How does a small protein get a grip on a site where glycine-rich loops, charged side chains and greasy helical surfaces all sit close together? Polar groups that give up water need new hydrogen-bonding partners, while nonpolar ones need a cover of matching shape. That is the problem posed by this site on a BD-FAE-like domain-containing protein from Nevskiaceae.

The target sequence: MLRQLATTALIAFAVLGAACSTHLGKPSTPGPARVQTHYERVRDQVFTPADWPKPLLADVYVPEGAGPFPAVLVIHGGGWESGDRDQVKSIAKRLASRGFVAVNVTYRLVPEAIFPAQLQDVQQAVLWTRANAQRFRIDPKRIGAFGYSAGAHLAALLGGIGEAPPLGRPGLAIQAVVGGGTPTDLTRSAGGGLVPRFLGGSVEQKPAAYRDASPINHVSAGDPPVFLYHGGGDSLVSIDHAKDYEKALQAAGVPTELYVLRGRGHIGAFLTDGSAVDAALDFLDRYLRR

The starting design, an 89-residue minibinder: MSKEYLLLLLKDLYKTFKNILTRESIKRLARALFNGEEKEGDRYRVNLKMKNGSEETMEFDPDIPSKKFDEAMKEFEKWIEEEEEEEEE

Folding the sequences together gives this model.
């Protein structure tokens, strides 16, 4: 009864209210059948080497079964200044129940560290995931990233930079990106003073940092497929971030999908993301599960 | 979380829900999201009153309570009053 009421409330908001969704770029062919499985969680795995500025942690959600499974880094939001693994725990659980190894990670926060520290941290998580593939029954050739807000920004950077110097290096290529509420051009306003604190100054003071930290500046042919979801009324990260990025990716020939949650803002899209995440998981099935 | 960032998130939440939830339910949701209220086990479970008179329950994962919440919430409540007065014109 209570579970039914909670489900009805979410459906009522998404279906009976003004809020609808639009899925742009959806492939016409059906993807693989959805997997449903149990999983186990391995907490507080240190993914950083001993010489890292501080130890960083991952919770790893491993599906039952022989594997090997595709893996997805799960990257929390919080304006690069807050948040932790608990914020995106339900995304990690949903990935694991669908047969992905979910690697839910921490990264250094502002003001302790500024860009590129956060990128370097999630890049280390990619390398660690690949190095520990046998232990967690991961196929090391099938790794994606899934983030929301600041985490989506970092996921998009992982995909766009890949192995390309000077920000990337061998071993860092990933095979799919999912981003929700994604900051893609940091010269656009995104959260007031958050971006200058993250980058160490204004665009006039730090033009290279703004260029390097903006996913839209890393678009090239051969980049991994990207699924974006975004609240149509997002007042913190304008949907123009997603639209401009989709346009750039499509112009480069990168498979791209955009799922718009109409009537939702930044927090509202996060709270009512059920259908968008289902579509994102189907996208990951198409590109990571073969 | 800075007070500036939290206030932007609160305003964004209001804009999403202002035509769906009562003002008091929006505030209740804000307290659960950003001040750790109404946690049940390892999740949050919030009963919300809709403007149409019905009640709905929302569940979501925990987040870290913000030390700046009381400050931001006072400013947010003042902002709501100003916003609603402007809409009446």
């Amino acid at each position: 009864m209570l579970r039914q009421l909670a489900t009805t409330a979410l459906i009522a908001f998404a279906v009976l209210g003004a809020a609808c969704s639009t899925h742009l770029g959806k492939p016409s062919t059906p993807g693989p059948a959805r997997v449903q499985t149990h999983y186990e969680r391995v907490r507080d795995q240190v993914f950083t080497p001993a010489d890292w500025p501080k130890p960083l942690l991952a919770d790893v959600y491993v599906p039952e079964g022989a594997g090997p499974f595709p893996a997805v880094l799960v990257i929390h939001g919080g304006g690069w200044e807050s948040g932790d693994r608990d914020q995106v725990k339900s995304i990690a659980k949903r990935l694991a129940s669908r047969g992905f190894v979910a690697v839910n990670v921490t990264y250094r926060l502002v003001p302790e560290a500024i860009f590129p520290a956060q990128l370097q941290d999630v890049q280390q998580a990619v390398l660690w995931t690949r190095a520990n593939a046998q232990r967690f029954r991961i196929d090391p050739k099938r790794i994606g990233a899934f983030g929301y807000s600041a985490g989506a920004h970092l996921a998009a950077l992982l995909g766009g930079i890949g192995e390309a110097p000077p920000l990337g290096r061998p071993g860092l290529a990933i095979q799919a990106v999912v981003g929700g509420g994604t900051p893609t051009d940091l010269t656009r306003s995104a959260g007031g003073g958050l971006v200058p604190r993250f980058l160490g100054g204004s665009v006039e003071q730090k033009p290279a940092a703004y260029r390097d930290a903006s996913p839209i500046n890393h678009v090239s042919a051969g980049d991994p497929p990207v699924f974006l979801y975004h609240g149509g009324g997002d007042s913190l990260v304008s949907i123009d971030h997603a639209k401009d990025y989709e346009k750039a990716l499509q112009a480069a020939g990168v498979p791209t999908e955009l799922y718009v949650l109409r009537g939702r803002g930044h927090i509202g899209a996060f709270l009512t993301d059920g259908s968008a995440v289902d579509a994102a998981l189907d996208f990951l099935d198409r590109y990571l599960r073969r | 979380m800075s007070k500036e960032y939290l206030l932007l998130l609160l305003k964004d939440l209001y804009k999403t829900f202002k035509n769906i939830l009562t003002r008091e339910s929006i505030k209740r949701l804000a307290r659960a999201l950003f001040n750790g209220e109404e946690k049940e086990g390892d999740r949050y479970r919030v009963n919300l009153k809709m403007k149409n008179g019905s009640e709905e329950t929302m569940e979501f994962d925990p987040d870290i309570p913000s030390k700046k919440f009381d400050e931001a919430m006072k400013e947010f409540e003042k902002w709501i009053e100003e916003e609603e007065e402007e809409e009446e014109e």

Every structure and binding outcome here comes from computation, not from measurement. At the start, the binder's first helix lies along the target's loops, its second helix and second strand meet target Leu271, and the loop after that strand reaches the stretch from target Gly83 to Ser90. Each step makes replacements in the parent sequence, meaning the best design so far.

Q: If we introduce Glu4Phe/Lys15Met, should we expect the binder to improve?

A: No, expect a large decline. Both positions are in the first helix. Glu4 forms a salt bridge with target Arg197 and a hydrogen bond to the backbone of target Gly193, while Lys15 only grazes target Ser235. The variant has no reliably predicted pose. Phenylalanine can make neither of the glutamate's polar bonds, a plausible cause, but the two replacements are not tested separately.

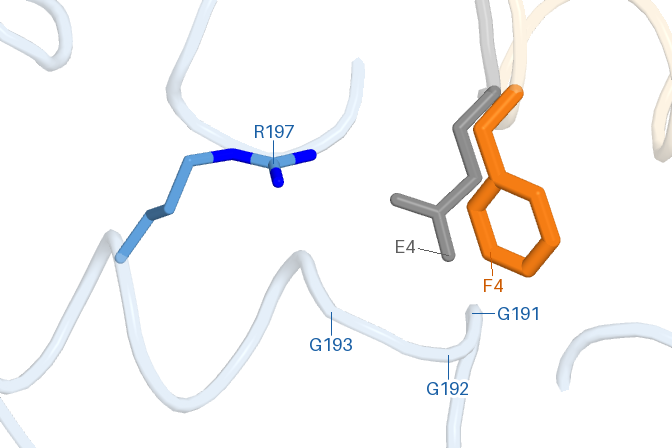
Glu4Phe, with the old side chain in gray, the new one in orange, and target Gly191, Gly192, Gly193 and Arg197 in blue. Here and below, any dashes link polar atoms that lie close in one sampled model; some don't hold up in repeat predictions, and the text doesn't count them.

Q: In short, what is the expected effect of Ile64Asn?

A: It is expected to diminish binding sharply. Ile64, in the loop after the second strand, rests against target Gly83 and Asp84. Asparagine hardly reaches them, and binder Thr16 also loses its packing against target Arg264. This suggests that position 64 is better served by a nonpolar side chain than by a polar amide.

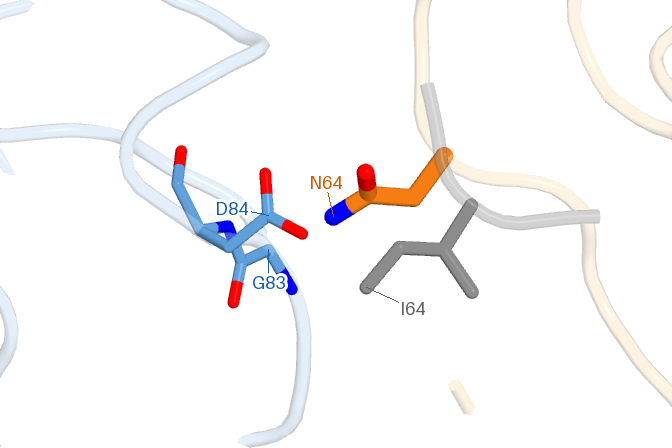
Ile64Asn beside target Gly83 and Asp84.

Q: Up, down or flat: where does Leu29Gln send predicted binding?

A: Down, a long way. Leu29, in the second helix, only brushes target Leu271, yet with glutamine the binder cannot be placed with any certainty. So slight a contact does not explain the result. The leucine may help hold the binder's own fold together.

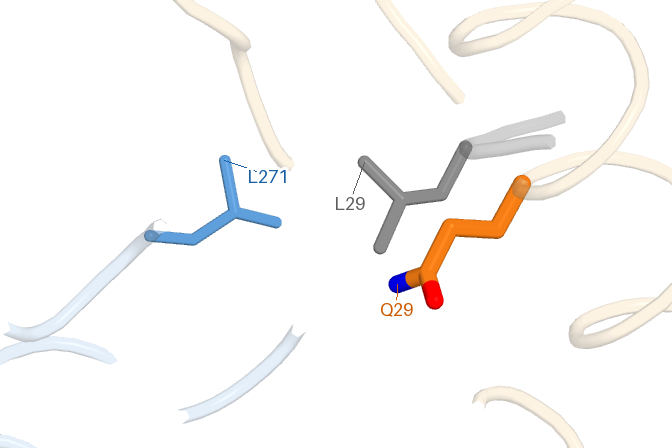
Leu29Gln near target Leu271.

Q: True or false: with Asn52Asp/Pro62Phe, the binder is predicted to bind less well than the parent sequence.

A: False; it is predicted to bind better, and both replacements are carried forward. Loop residue 52 has no lasting contact with the target in either form. At loop position 62, proline lies against target Asp86, whereas phenylalanine meets target Gln87, Phe270 and Leu271. An aromatic ring suits those last two hydrophobic side chains and may explain the gain, though its effect is not isolated from that of Asn52Asp. The gain comes even as binder Asp42 loses its salt bridge and hydrogen bond to target Lys89, and binder Asp61 its hydrogen bond to the backbone of target Ser90.

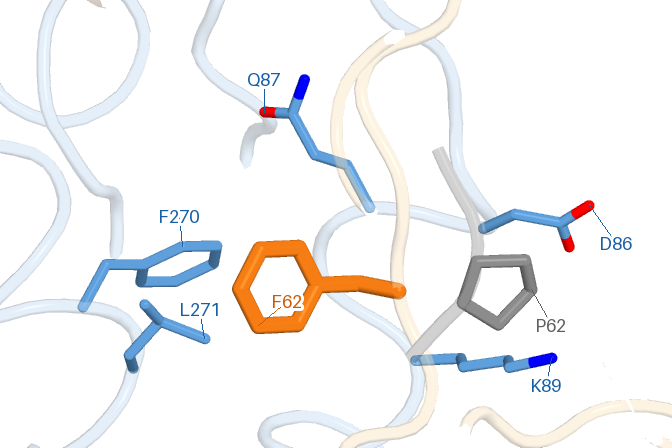
Pro62Phe among target Asp86, Gln87, Lys89, Phe270 and Leu271.

Q: Should we expect an improvement from Thr16Glu?

A: No, expect a steep decline. Thr16, in the first helix, hydrogen-bonds to the backbone of target Gly265. With glutamate, no dependable pose emerges. A longer, charged side chain probably fits poorly so close to the target's main chain, and it cannot donate a hydrogen bond as a hydroxyl can.

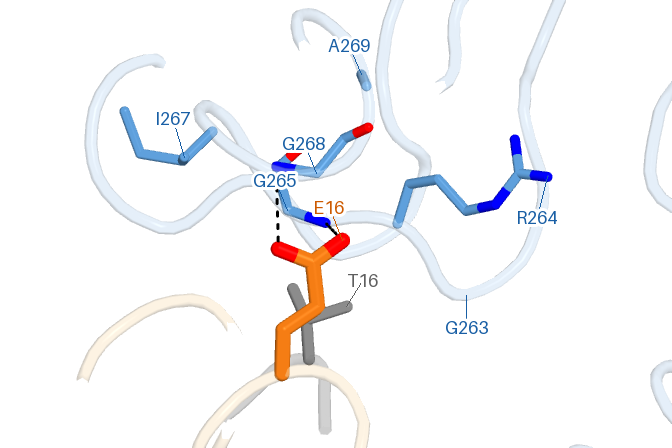
Thr16Glu with target Arg264, Gly265, Ile267 and Gly268.

Q: What is Trp79Tyr expected to do to binding?

A: It is expected to have essentially no effect, so the parent sequence keeps its tryptophan. Position 79 is in the third helix, where neither aromatic residue makes a consistent contact with the target.

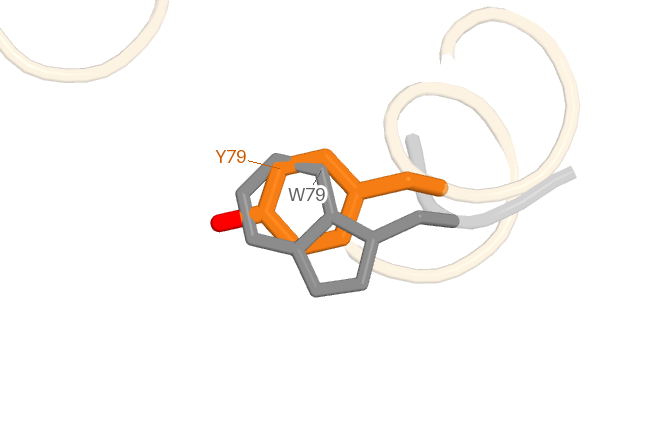
Trp79Tyr, with no target residue close enough to draw.

Q: Does predicted binding go up, go down or stay flat with Ser2Asp/Asp63Pro?

A: Far down. Ser2, just ahead of the first helix, hydrogen-bonds to target Glu81 and Arg197. Aspartate keeps only a faint touch on them, perhaps because Glu81 repels its charge. Loop residue 63 has no regular target partner before or after, although proline could restrict the loop's shape, so either replacement may be responsible. New packing between binder Thr16 and target Gly268 does not compensate.

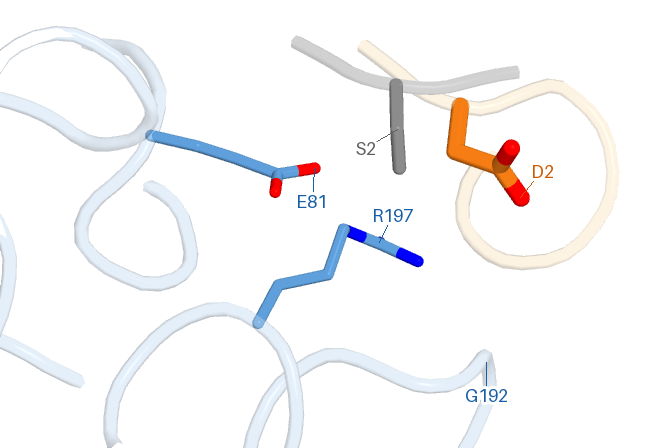
Ser2Asp near target Glu81, Gly192 and Arg197.

Q: True or false: Thr16Ser/Phe17Tyr leaves modelled binding weaker than in the parent sequence.

A: True, it is modelled as much weaker. Serine preserves the hydrogen bond to the backbone of target Gly265. Next door in the first helix, Phe17 lies against target Phe13, while tyrosine settles on target Gly268 instead. Binder Glu56 also picks up a contact with target Ala12. The cost could lie in the lost aromatic pairing, the missing threonine methyl group, or both.

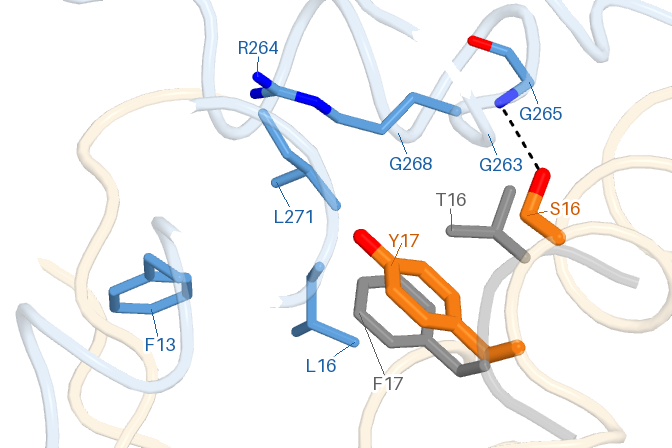
Thr16Ser/Phe17Tyr with target Phe13, Leu16, Gly265 and Gly268.

Q: If we make Thr16Ser/Asp61Ser, should the binder improve?

A: No, expect it to fare far worse. Ser16 again holds the bond to target Gly265, but shortening loop residue Asp61 removes its contact with target Lys89, along with a negative charge near that lysine. Both steps containing Thr16Ser do badly, hinting that a hydroxyl alone may not suffice, though neither tests it on its own.

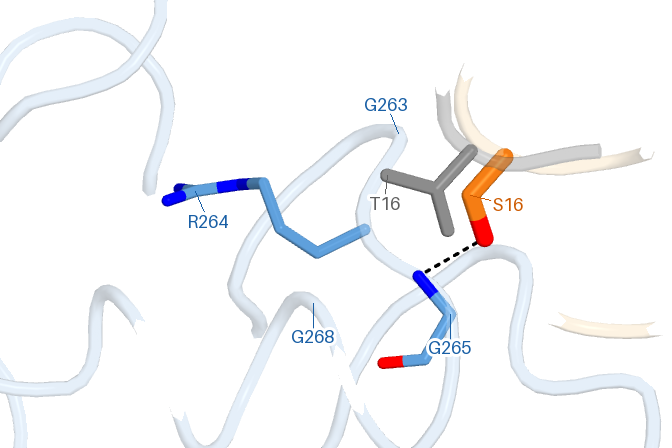
Thr16Ser beside target Gly263, Arg264, Gly265 and Gly268.

Q: Briefly, how is Asp12Glu/Phe17Tyr expected to affect binding?

A: It is expected to weaken binding greatly. From the first helix, Asp12 hydrogen-bonds to the backbone of target Ser235, His266 and Ile267, and to the Ser235 side chain. Glutamate retains the bonds to His266 and Ile267 but merely leans on Ser235. Tyr17 gives up target Phe13 and only skims target Leu16 and Gly268. The binder shifts, parting its Thr16 from the hydrogen bond to target Gly265 and its Asp61 from target Lys89. This step alone cannot divide the blame.

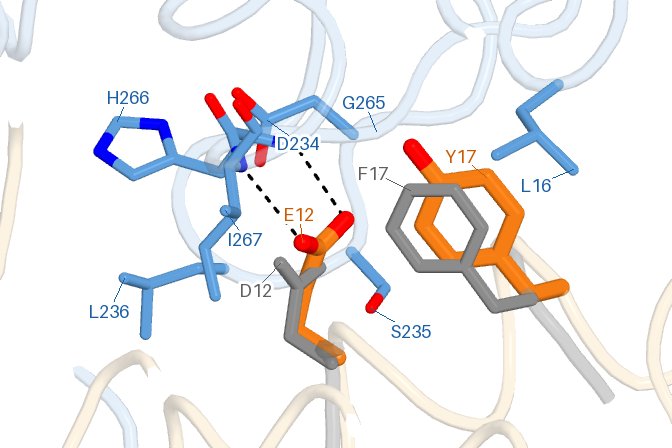
Asp12Glu/Phe17Tyr with target Leu16, Ser235, His266 and Ile267.

Q: Up, down or flat: what is the binding prediction for Asp12Gly?

A: Down, heavily, with no trustworthy pose. Glycine removes the carboxylate that bridges target Ser235, His266 and Ile267. It also removes a negative charge close to target Asp234, but the hydrogen bonds appear to be worth more than that relief. Glycine may loosen the helix as well.

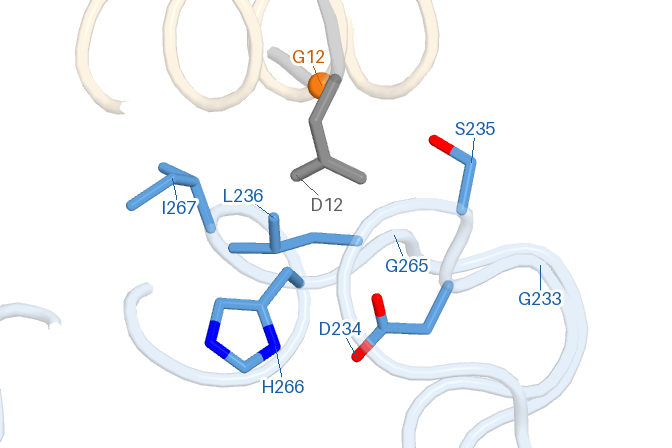
Asp12Gly facing target Asp234, Ser235, His266 and Ile267.

Q: True or false: Asp12Glu by itself is predicted to bind less well than the parent sequence.

A: True, and by a wide predicted margin. The charge is unchanged and the backbone bonds to target His266 and Ile267 survive, but the hydrogen bonds to target Ser235 disappear. The binder moves again: its Met1 gains target Ser82, while its Thr16, Met58 and Asp61 lose their holds on target Gly265, Leu271 and Lys89, respectively. One extra methylene group seems enough to put the interface out of register.

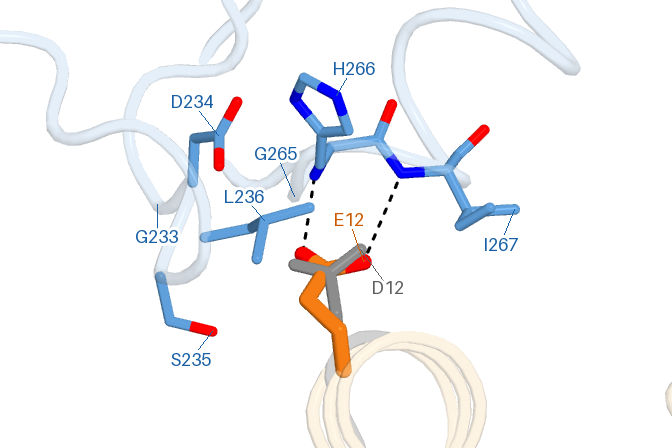
Asp12Glu among target Asp234, Ser235, Gly265, His266 and Ile267.

Q: Should we expect Ile20Met to make a better binder?

A: No, expect no meaningful change, and the parent sequence stays as it is. This loop residue trades contact with target Phe13 for contact with target Leu16, apparently an even exchange of one hydrophobic partner for another.

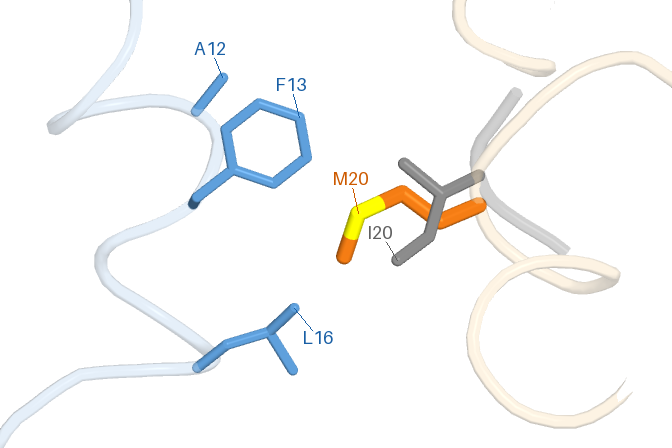
Ile20Met near target Ala12, Phe13 and Leu16.

Q: What effect on binding should we expect from Met1Tyr/Phe17Leu?

A: Expect a large loss. At the binder's tip, Met1 only flanks target Glu81 and Ser82, while tyrosine sits against target Gly78 and Ser82. Leu17, however, lets go of target Phe13. Binder Ser2 loses its hydrogen bond to target Arg197, and binder Thr16 now touches target Gly265 without bonding to it. The added packing seems not to repay these losses, whichever replacement causes them.

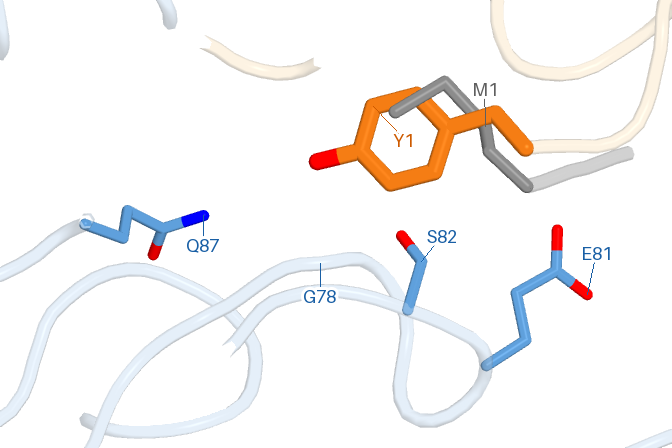
Met1Tyr with target Gly78, Glu81, Ser82 and Gln87.

Q: Is predicted binding up, down or flat with Ile64Phe?

A: Up, and the replacement is kept. In the current parent sequence, Ile64 makes only glancing contact with target Gln87 and Ile267. Phenylalanine nestles against target Gln87 and Phe270, and the backbone of binder Asp63 gains a hydrogen bond to that glutamine. The larger ring likely covers surface that isoleucine cannot reach, which fits the preference for nonpolar bulk suggested by Ile64Asn.

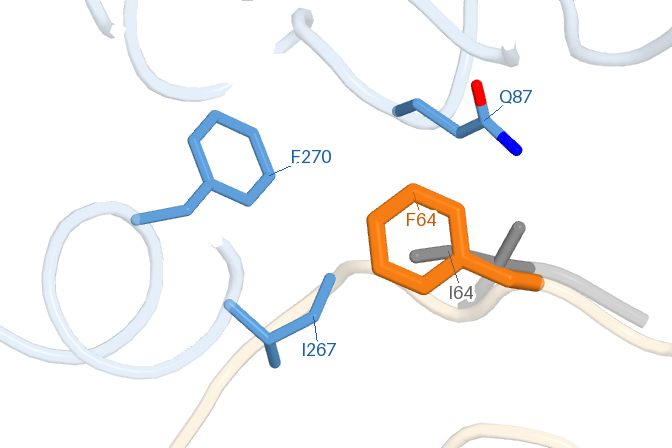
Ile64Phe beside target Gln87, Ile267 and Phe270.

The best design overall carries Asn52Asp/Pro62Phe/Ile64Phe. Its interface is modelled with confidence, and it is predicted to bind far better than the starting design.

Its sequence: MSKEYLLLLLKDLYKTFKNILTRESIKRLARALFNGEEKEGDRYRVNLKMKDGSEETMEFDFDFPSKKFDEAMKEFEKWIEEEEEEEEE

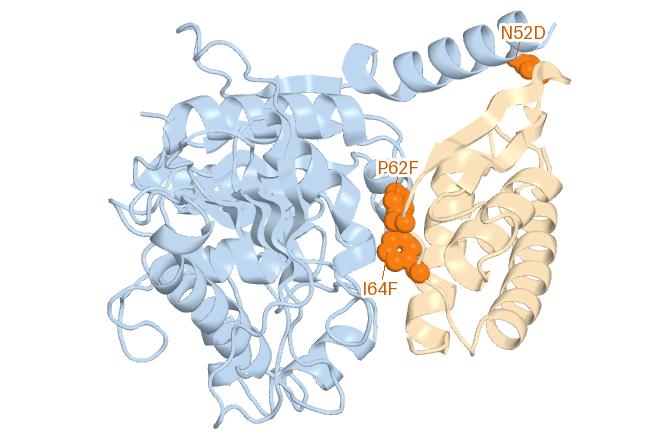
The whole final complex, with the target in pale blue, the binder in pale orange, and the side chains changed by Asn52Asp/Pro62Phe/Ile64Phe as orange spheres.

So what does this target want? Along the binder's first helix and just before it, the predictions favor short polar side chains in precise places: Asp12 bridging target Ser235, His266 and Ile267, Thr16 at target Gly265, and probably Ser2 at target Glu81 and Arg197. Larger residues pack around them, although no step tests these: binder Tyr5 on target Gly78, Gly79 and Leu194, binder Leu8 on target Leu236, binder Leu9 and Leu13 on target Ile267, and binder Leu33, Met58 and Phe60 on target Leu271.

In the loop after the second strand, the predictions favor aromatic rings against target Gln87, Phe270 and Leu271. The evidence is direct for binder Phe64 and comes from a paired replacement for Phe62. They argue against lengthening or removing the Asp12 side chain, putting glutamate at position 16, or placing a polar amide at 29 or 64. More tentatively, since these change only in pairs, they favor leaving the binder's Ser2, Glu4, Phe17 and Asp61 alone.